Mutations in a Designed Minibinder Against a Nocardia BON Domain-Containing Protein

The target is a BON domain-containing protein from Nocardia.

Target sequence: MNNSAEYVIARLRRILHEDARTAELGIEVRVEGLVVSLSGRVSSDEARDHIEEVVRESLPGFAVHNEVQVLPPTPPRVVEALGE
Starting binder sequence: SEERKRRTVEEAKKSLRKAYREVEEGERTGGMSEQELLDTLVIALFVALLNLIANVGDPKYTELFNEYDEIVGDPDLSVEALKKLVRKVLKALN

Predicted starting complex, target first:
């Protein structure tokens, strides 16, 4: 039914796979009309921002909903954590 | 509302002409792979036709989108078929 939406999804997956900063992140991509929705989990705000930046550059004219979650790293066992 | 329709038509013309010129340049110079040529046209048509459907609403754009979608789903998807469709859409926008 919507071959063009499937094409756009496949293109985004290729682009995210080809960029070393996003290749291993396992980001889920959905396209509905001119809206791209991104979901998944990353360890930093920088990674989340890189994903969005790549998508916005690759799909001008689309709205991007970045629903990627940023999870904090596990605190070090024996050293003062960054939050101390 | 009538201003929004005119703006949508002008933006669609501009983006489709830009994509068409980029593809012809890429073909001529060998600077773009076939996949890059296809991607450029598919994305430009997707954005232009969906905006025309949403903001202008003339049934001819829904018909053109259906034709576009069939071309994208064709196992023999080609740059030439997409270029021909861009020209057809531009003609409909005049």
């Amino acid at each position: 039914m919507n071959n063009s939406a499937e094409y756009v999804i496949a293109r985004l997956r290729r682009i995210l796979h080809e960029d070393a900063r996003t290749a291993e992140l396992g980001i889920e991509v959905r396209v509905e009309g001119l809206v791209v929705s991104l979901s998944g989990r990353v360890s930093s705000d920088e990674a989340r921002d890189h994903i969005e930046e790549v998508v916005r550059e690759s799909l001008p004219g689309f709205a991007v909903h970045n629903e990627v979650q940023v999870l904090p790293p596990t605190p070090p066992r024996v050293v003062e954590a960054l939050g101390e | 509302s009538e201003e929004r329709k005119r703006r949508t038509v002008e933006e669609a013309k501009k983006s489709l002409r830009k994509a068409y010129r980029e593809v012809e340049e890429g073909e001529r110079t060998g600077g773009m792979s076939e996949q890059e040529l296809l991607d450029t046209l598919v994305i430009a048509l997707f954005v232009a036709l969906l905006n025309l459907i949403a903001n202008v609403g003339d049934p001819k754009y829904t018909e053109l989108f259906n034709e576009y979608d069939e071309i994208v789903g064709d196992p023999d998807l080609s740059v030439e078929a997409l270029k021909k469709l861009v020209r057809k859409v531009l003609k409909a926008l005049n």

Whether a mutation strengthens, weakens or preserves binding is judged here by computation, and the structures are modelled too; nothing is measured.

1. Step 1 makes V42P/F46R in the starting design, the first running best. Predicted affinity falls sharply, and the mutations are dropped. Both positions lie in the binder's helix 2, where V42 packs against target Y7 and F46 nestles among target S4, A5, V8, L34 and F62. The model of the variant offers no reliable placement on the target. Proline is a poor fit inside a helix, which probably contributes, though F46R is not tested apart from it.

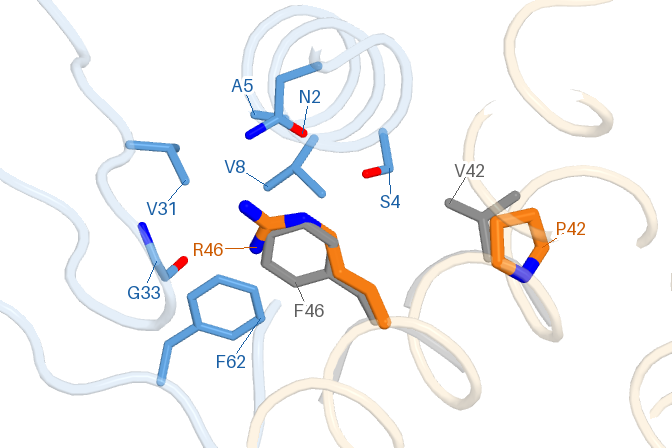
Close-up of V42P and F46R laid onto the earlier design's pose, old side chains gray, new ones orange and target residues blue, including S4, A5, V8, G33 and F62. Only one of the repeated predictions is pictured each time, with dashes for its possible hydrogen bonds; the discussion ignores those that don't recur across predictions.

2. Step 2 tries L38V/V72H. The variant is expected to be a much weaker binder, so the running best stands. L38, in helix 2, only grazes target Y7, while V72, in helix 3, packs against target N3, S4 and Y7. With both changed, the interface can no longer be modelled with confidence. Histidine is more polar than valine and may suit the contact with Y7 less well, but the pair is not separated.

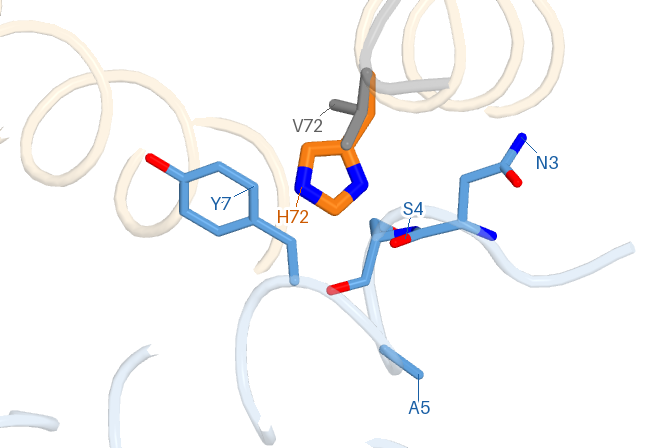
Close-up of V72H laid onto the earlier design's pose, with target residues N3, S4, A5 and Y7.

3. Step 3 combines V42Y/L50I, both in helix 2. Predicted affinity drops steeply, and neither mutation is kept. In the running best, V42 sits against target Y7 and L50 against target G33 and L34; the variant has no dependable pose from which to read new contacts. Tyrosine is far bulkier than valine, so crowding at position 42 is a plausible cause, whereas leucine to isoleucine is a mild change.

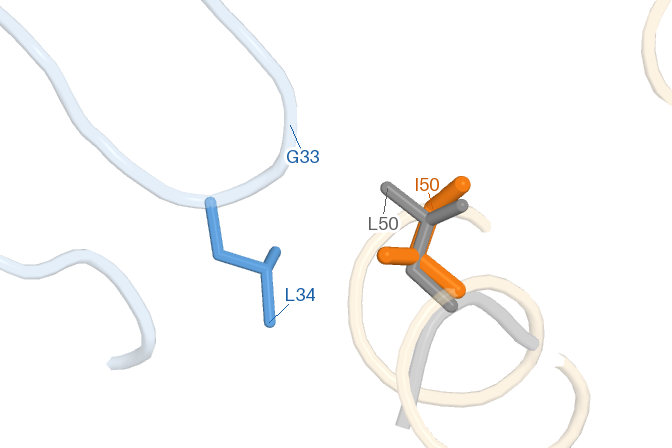
Close-up of L50I, with target residues G33 and L34.

4. Step 4 pairs L50M with D69L. The result is expected to be a far weaker binder and is set aside. M50 keeps its contact with target G33 but loses L34. In helix 3, D69 hydrogen-bonds through its side chain to target N3 and S4, including their backbones, and its own backbone bonds to N3. L69 merely packs against S4, and the hydrogen bonds from Q35 and D39 to target Y7 vanish as well. Leucine's side chain cannot hydrogen-bond, which likely accounts for part of the loss.

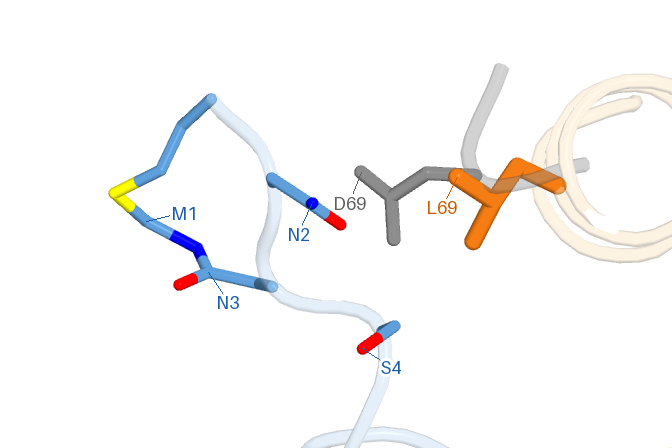
Close-up of D69L, with target residues M1, N2, N3 and S4.

5. Step 5 introduces F65S/D69F in helix 3. Predicted affinity again falls a long way, leaving the running best unchanged. F65 has only a marginal contact with target N2 and S4, while D69 supplies the hydrogen bonds to N3 and S4. The variant's position on the target is unreliable. Phenylalanine, like leucine, has no side-chain group to replace those bonds, though F65S may also matter.

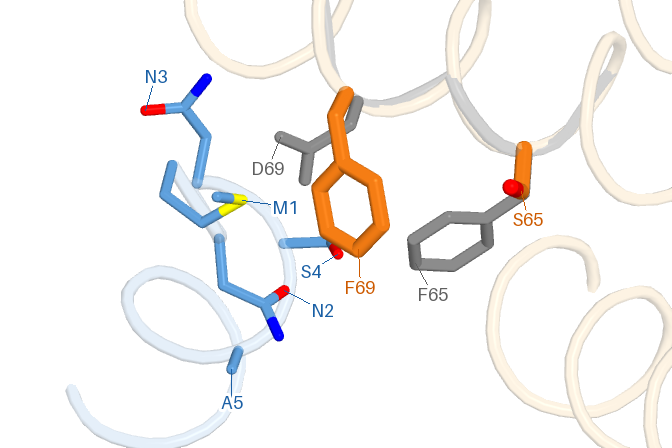
Close-up of F65S and D69F laid onto the earlier design's pose, with target residues M1, N2, N3, S4 and A5.

6. Step 6 makes I43D/F46K in helix 2. This is expected to be a much weaker binder, and it is not carried forward. I43 packs against target R11 and L59, and F46 fills the pocket formed by S4, A5, V8, L34 and F62. No trustworthy arrangement emerges for the variant. Aspartate gives up isoleucine's greasy surface beside L59, a possible cause, but the step cannot say which mutation does the damage.

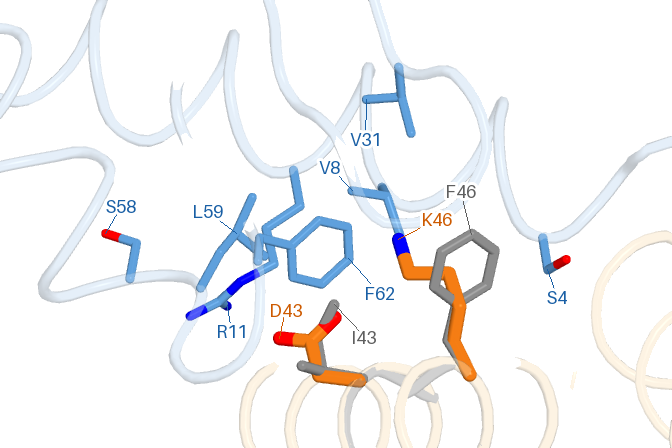
Close-up of I43D and F46K laid onto the earlier design's pose, with target residues including S4, V8, R11, L59 and F62.

7. Step 7 changes S15A in helix 1 and L45Q in helix 2. Predicted affinity rises, and the double mutant becomes the running best. Neither residue has a lasting contact with the target before or after, so the interface does not explain the gain. An effect on the binder's own fold or solubility is possible, but the contacts cannot show it, and the two mutations are not tested separately.

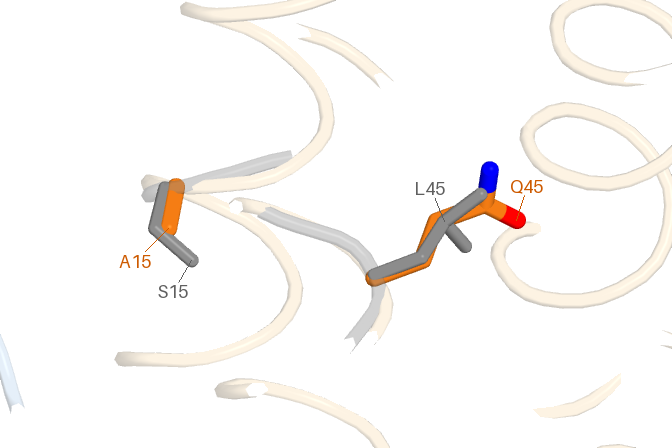
Close-up of S15A and L45Q, with no target residue close enough to be drawn.

8. Step 8 applies D39N/D69M. Predicted affinity collapses, so both are discarded. D39, in helix 2, forms salt bridges with target R11 and R14 and hydrogen-bonds to Y7; D69 holds N3 and S4. The variant yields no convincing complex. Each mutation removes a negative charge, and at position 39 that charge faces two arginines, a likely reason for the fall, although the two effects are entangled.

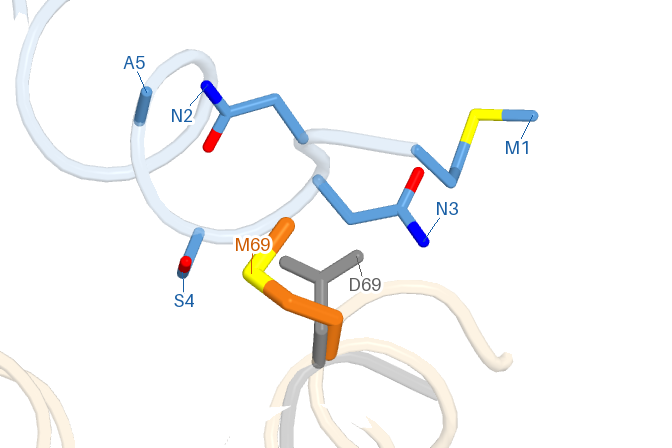
Close-up of D69M laid onto the earlier design's pose, with target residues M1, N2, N3, S4 and A5.

9. Step 9 tests D39E/L50F in helix 2. Predicted affinity is essentially unchanged, and the running best is retained. E39 keeps the salt bridges to target R11 and R14 but loses D39's hydrogen bonds to Y7, as does Q35. F50 still packs on G33 and L34. Elsewhere, T40 gains a hydrogen bond to R11. Keeping the negative charge probably helps position 39 tolerate the longer side chain.

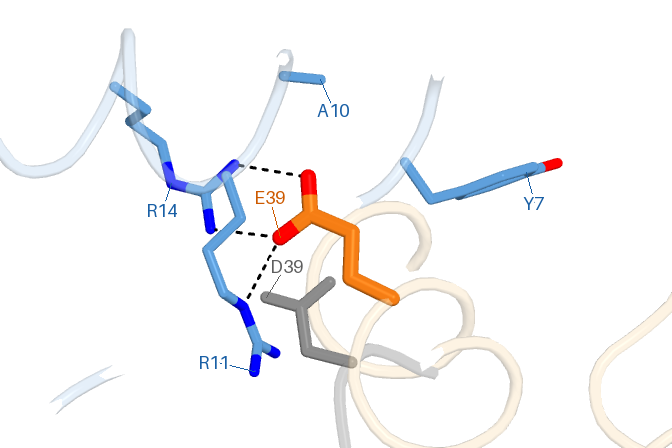
Close-up of D39E, with target residues Y7, A10, R11 and R14.

10. Step 10 brings together F46K in helix 2 and D69E in helix 3. The variant is expected to be a stronger binder and becomes the running best. K46 gives up the contacts F46 had with target A5, V8 and G33, but keeps S4, L34 and F62 and adds a hydrogen bond to S4. E69 retains hydrogen bonds to the backbones of N3 and S4 and now touches M1. Lysine can pack along its chain while its charged end bonds, which may favor it here; the share due to each mutation is unknown.

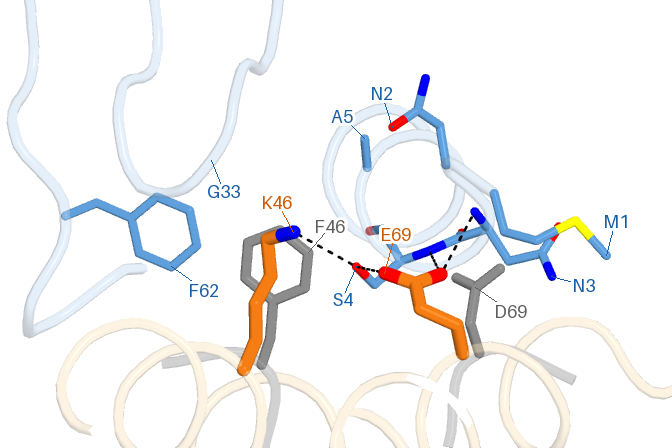
Close-up of F46K and D69E, with target residues M1, N2, N3, S4, A5, G33 and F62.

11. Step 11 makes K46Y/E69T. Predicted affinity falls sharply, and the running best keeps K46 and E69. Y46 is well placed, packing on target S4, G33, L34 and F62 and hydrogen-bonding to the backbone of G33. T69, by contrast, hardly reaches N2, N3 and S4, and E69's hydrogen bonds are gone. Threonine is shorter and uncharged, so position 69 is the more likely source of the loss.

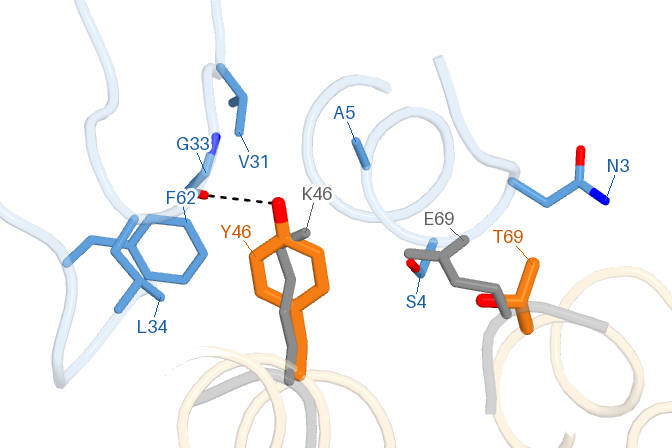
Close-up of K46Y and E69T, with target residues N3, S4, A5, V31, G33, L34 and F62.

12. Step 12 joins V47Y in helix 2 to Y68T in helix 3. It is expected to be a much weaker binder and goes no further. V47 packs against target L34, G61 and F62, and Y68 against S4. The variant cannot be placed with confidence. One mutation adds bulk where valine fits and the other removes an aromatic ring, so either could be responsible.

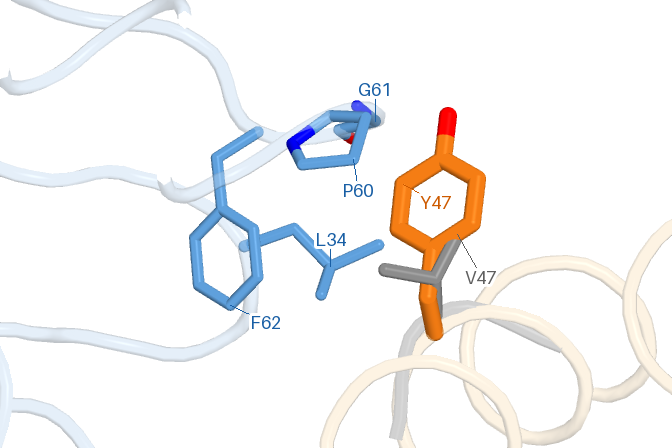
Close-up of V47Y laid onto the earlier design's pose, with target residues L34, P60, G61 and F62.

13. Step 13 tries N51D, near the end of helix 2, with L77V in a loop. Predicted affinity drops heavily, and the running best is unaltered. N51 has only slight contact with target L34, while L77 packs on Y7. The variant has no dependable pose, and such modest contacts do not readily explain so large a loss.

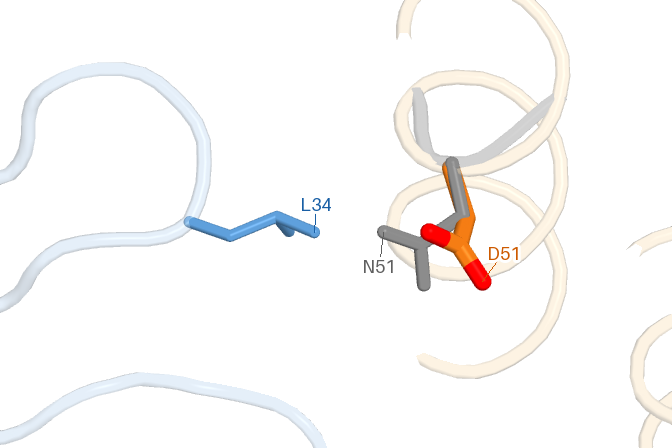
Close-up of N51D laid onto the earlier design's pose, with target residue L34.

14. Step 14 makes I43V in helix 2 and F65Y in helix 3. Predicted affinity barely moves, and the mutations are not adopted. V43 still packs on target L59 but loses R11; Y65 gains a hydrogen bond to S4, where F65 had little contact. Valine is smaller than isoleucine but equally greasy, which may be why the change is tolerated.

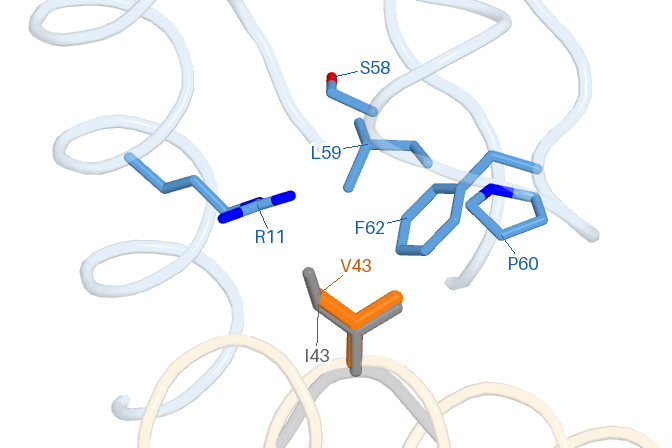
Close-up of I43V, with target residues R11, S58, L59, P60 and F62.

15. Step 15 combines Y68W/G73S in helix 3. The variant is expected to bind far more weakly and is rejected. Y68 packs on target S4, and G73 lies at the fringe of N3. No reliable complex is predicted. Both new side chains are larger, so crowding is a reasonable suspicion, but neither mutation can be singled out.

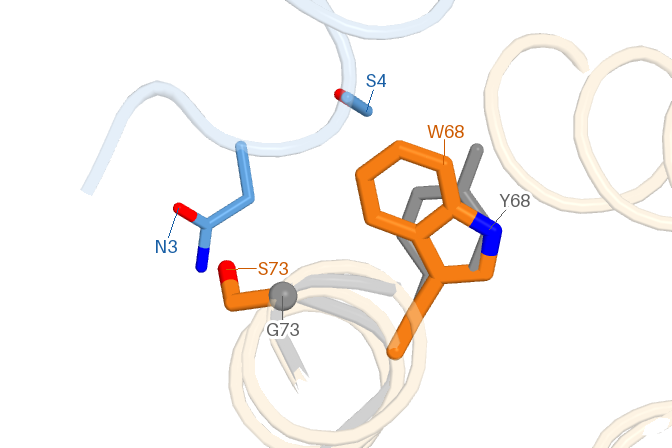
Close-up of Y68W and G73S laid onto the earlier design's pose, with target residues N3 and S4.

16. Step 16 pairs L38A with E69I. Predicted affinity falls steeply, and the running best remains. L38 only brushes target Y7, whereas E69 hydrogen-bonds to N3 and S4 and packs on M1. The variant's pose is untrustworthy. Isoleucine cannot replace the glutamate's hydrogen bonds, a likely factor, though L38A may add to the loss.

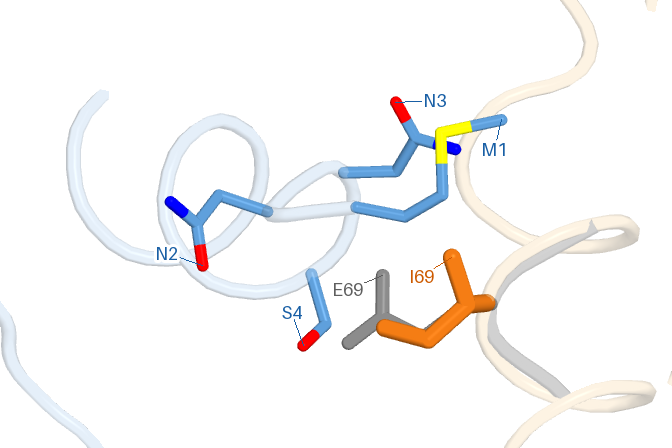
Close-up of E69I laid onto the earlier design's pose, with target residues M1, N2, N3 and S4.

17. Step 17 places V47R/L50F in helix 2. This is expected to be a much weaker binder, and it is not kept. V47 sits against target L34, G61 and F62, and L50 against G33 and L34; the model finds no secure arrangement for the variant. A large charged arginine suits V47's greasy surroundings poorly. That is the likelier trouble, since L50F is tolerated in step 9, alongside D39E.

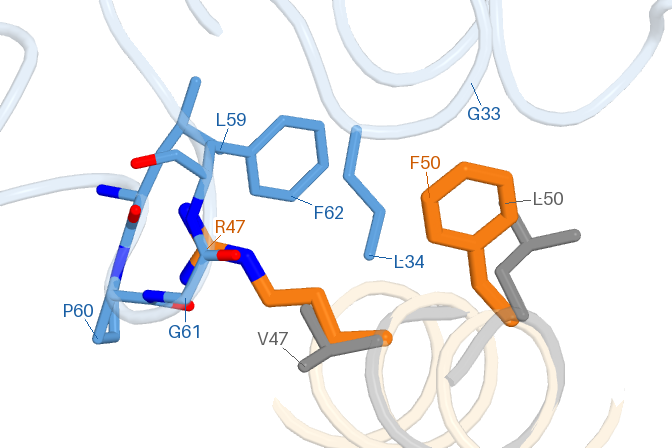
Close-up of V47R and L50F laid onto the earlier design's pose, with target residues G33, L34, L59, P60, G61 and F62.

18. Step 18 tests L50M in helix 2 with V72I in helix 3. Predicted affinity holds level, and the running best is unchanged. M50 still packs on target G33 and L34. I72 stays against N3 and Y7 but loses S4. Both replacements remain greasy, which probably explains why little changes.

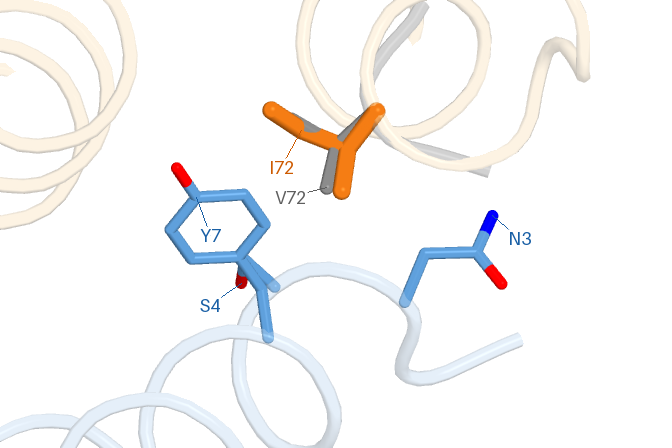
Close-up of V72I, with target residues N3, S4 and Y7.

19. Step 19 makes N66K/E69D in helix 3. Predicted affinity is much the same, so the mutations are not taken up. Position 66 has no steady target contact with either residue. D69 restores hydrogen bonds to target N3 and S4, and trades contact with M1 for N2 and N3. Both acids can make these bonds, which fits the similar outcome.

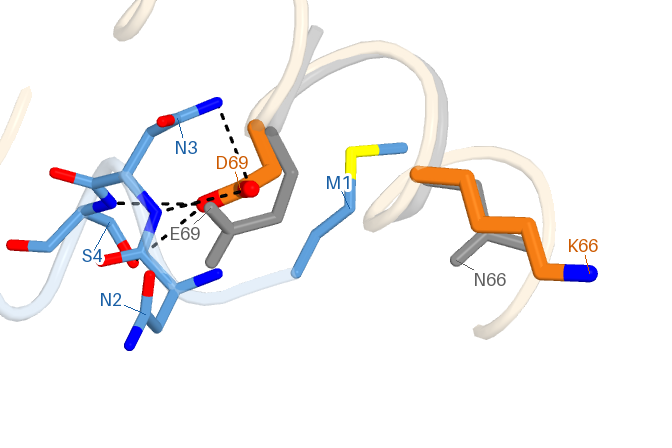
Close-up of N66K and E69D, with target residues M1, N2, N3 and S4.

The overall best is the running best from step 10, carrying S15A/L45Q/F46K/D69E. It is expected to be a far stronger binder than the starting design.

Final binder sequence: SEERKRRTVEEAKKALRKAYREVEEGERTGGMSEQELLDTLVIAQKVALLNLIANVGDPKYTELFNEYEEIVGDPDLSVEALKKLVRKVLKALN

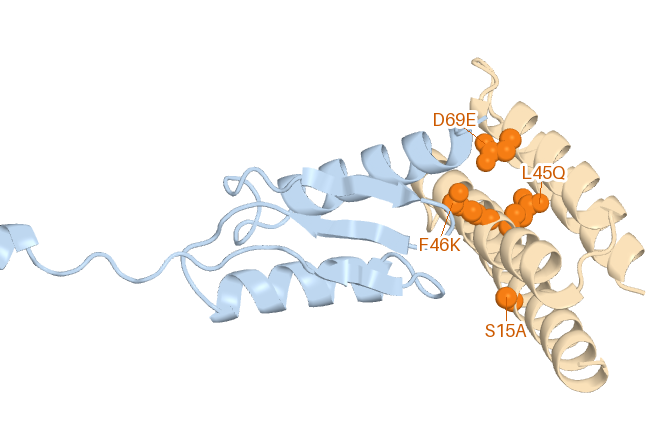
The whole final complex, target pale blue and binder pale orange, with the side chains that differ from the start as orange spheres.

What this target wants from a binder, so far as the predictions show, is two acidic anchors with greasy contacts between and around them. At position 39, a negative charge faces target R11 and R14: aspartate and glutamate both serve, while the asparagine variant fares badly, though alongside D69M. At position 69, an acid bonds to target N3 and S4. Aspartate and glutamate again both work, and every variant with leucine, phenylalanine, methionine, threonine or isoleucine there is predicted to be far weaker, always with a second mutation present.

The greasy positions differ in tolerance. Position 50, against G33 and L34, accepts methionine or phenylalanine in some combinations. Position 43 tolerates valine and position 72 isoleucine, while the variants with aspartate at 43 or histidine at 72 fail. At 42, against Y7, and 47, against L34, G61 and F62, the predictions favor keeping valine: proline or tyrosine at 42, and tyrosine or arginine at 47, all appear in much weaker variants. Tyrosine at 68 is also best left alone, since the variants with threonine and tryptophan both lose heavily.

Position 46 favors a side chain that can both pack and hydrogen-bond. Lysine appears in the best design, yet also in a failed pair with I43D, so its value may depend on its neighbors. The predictions favor avoiding proline within helix 2, lost acids at 39 and 69, and charge or excess bulk at 47. The gain from S15A/L45Q, away from the interface, is a reminder that contacts do not explain everything.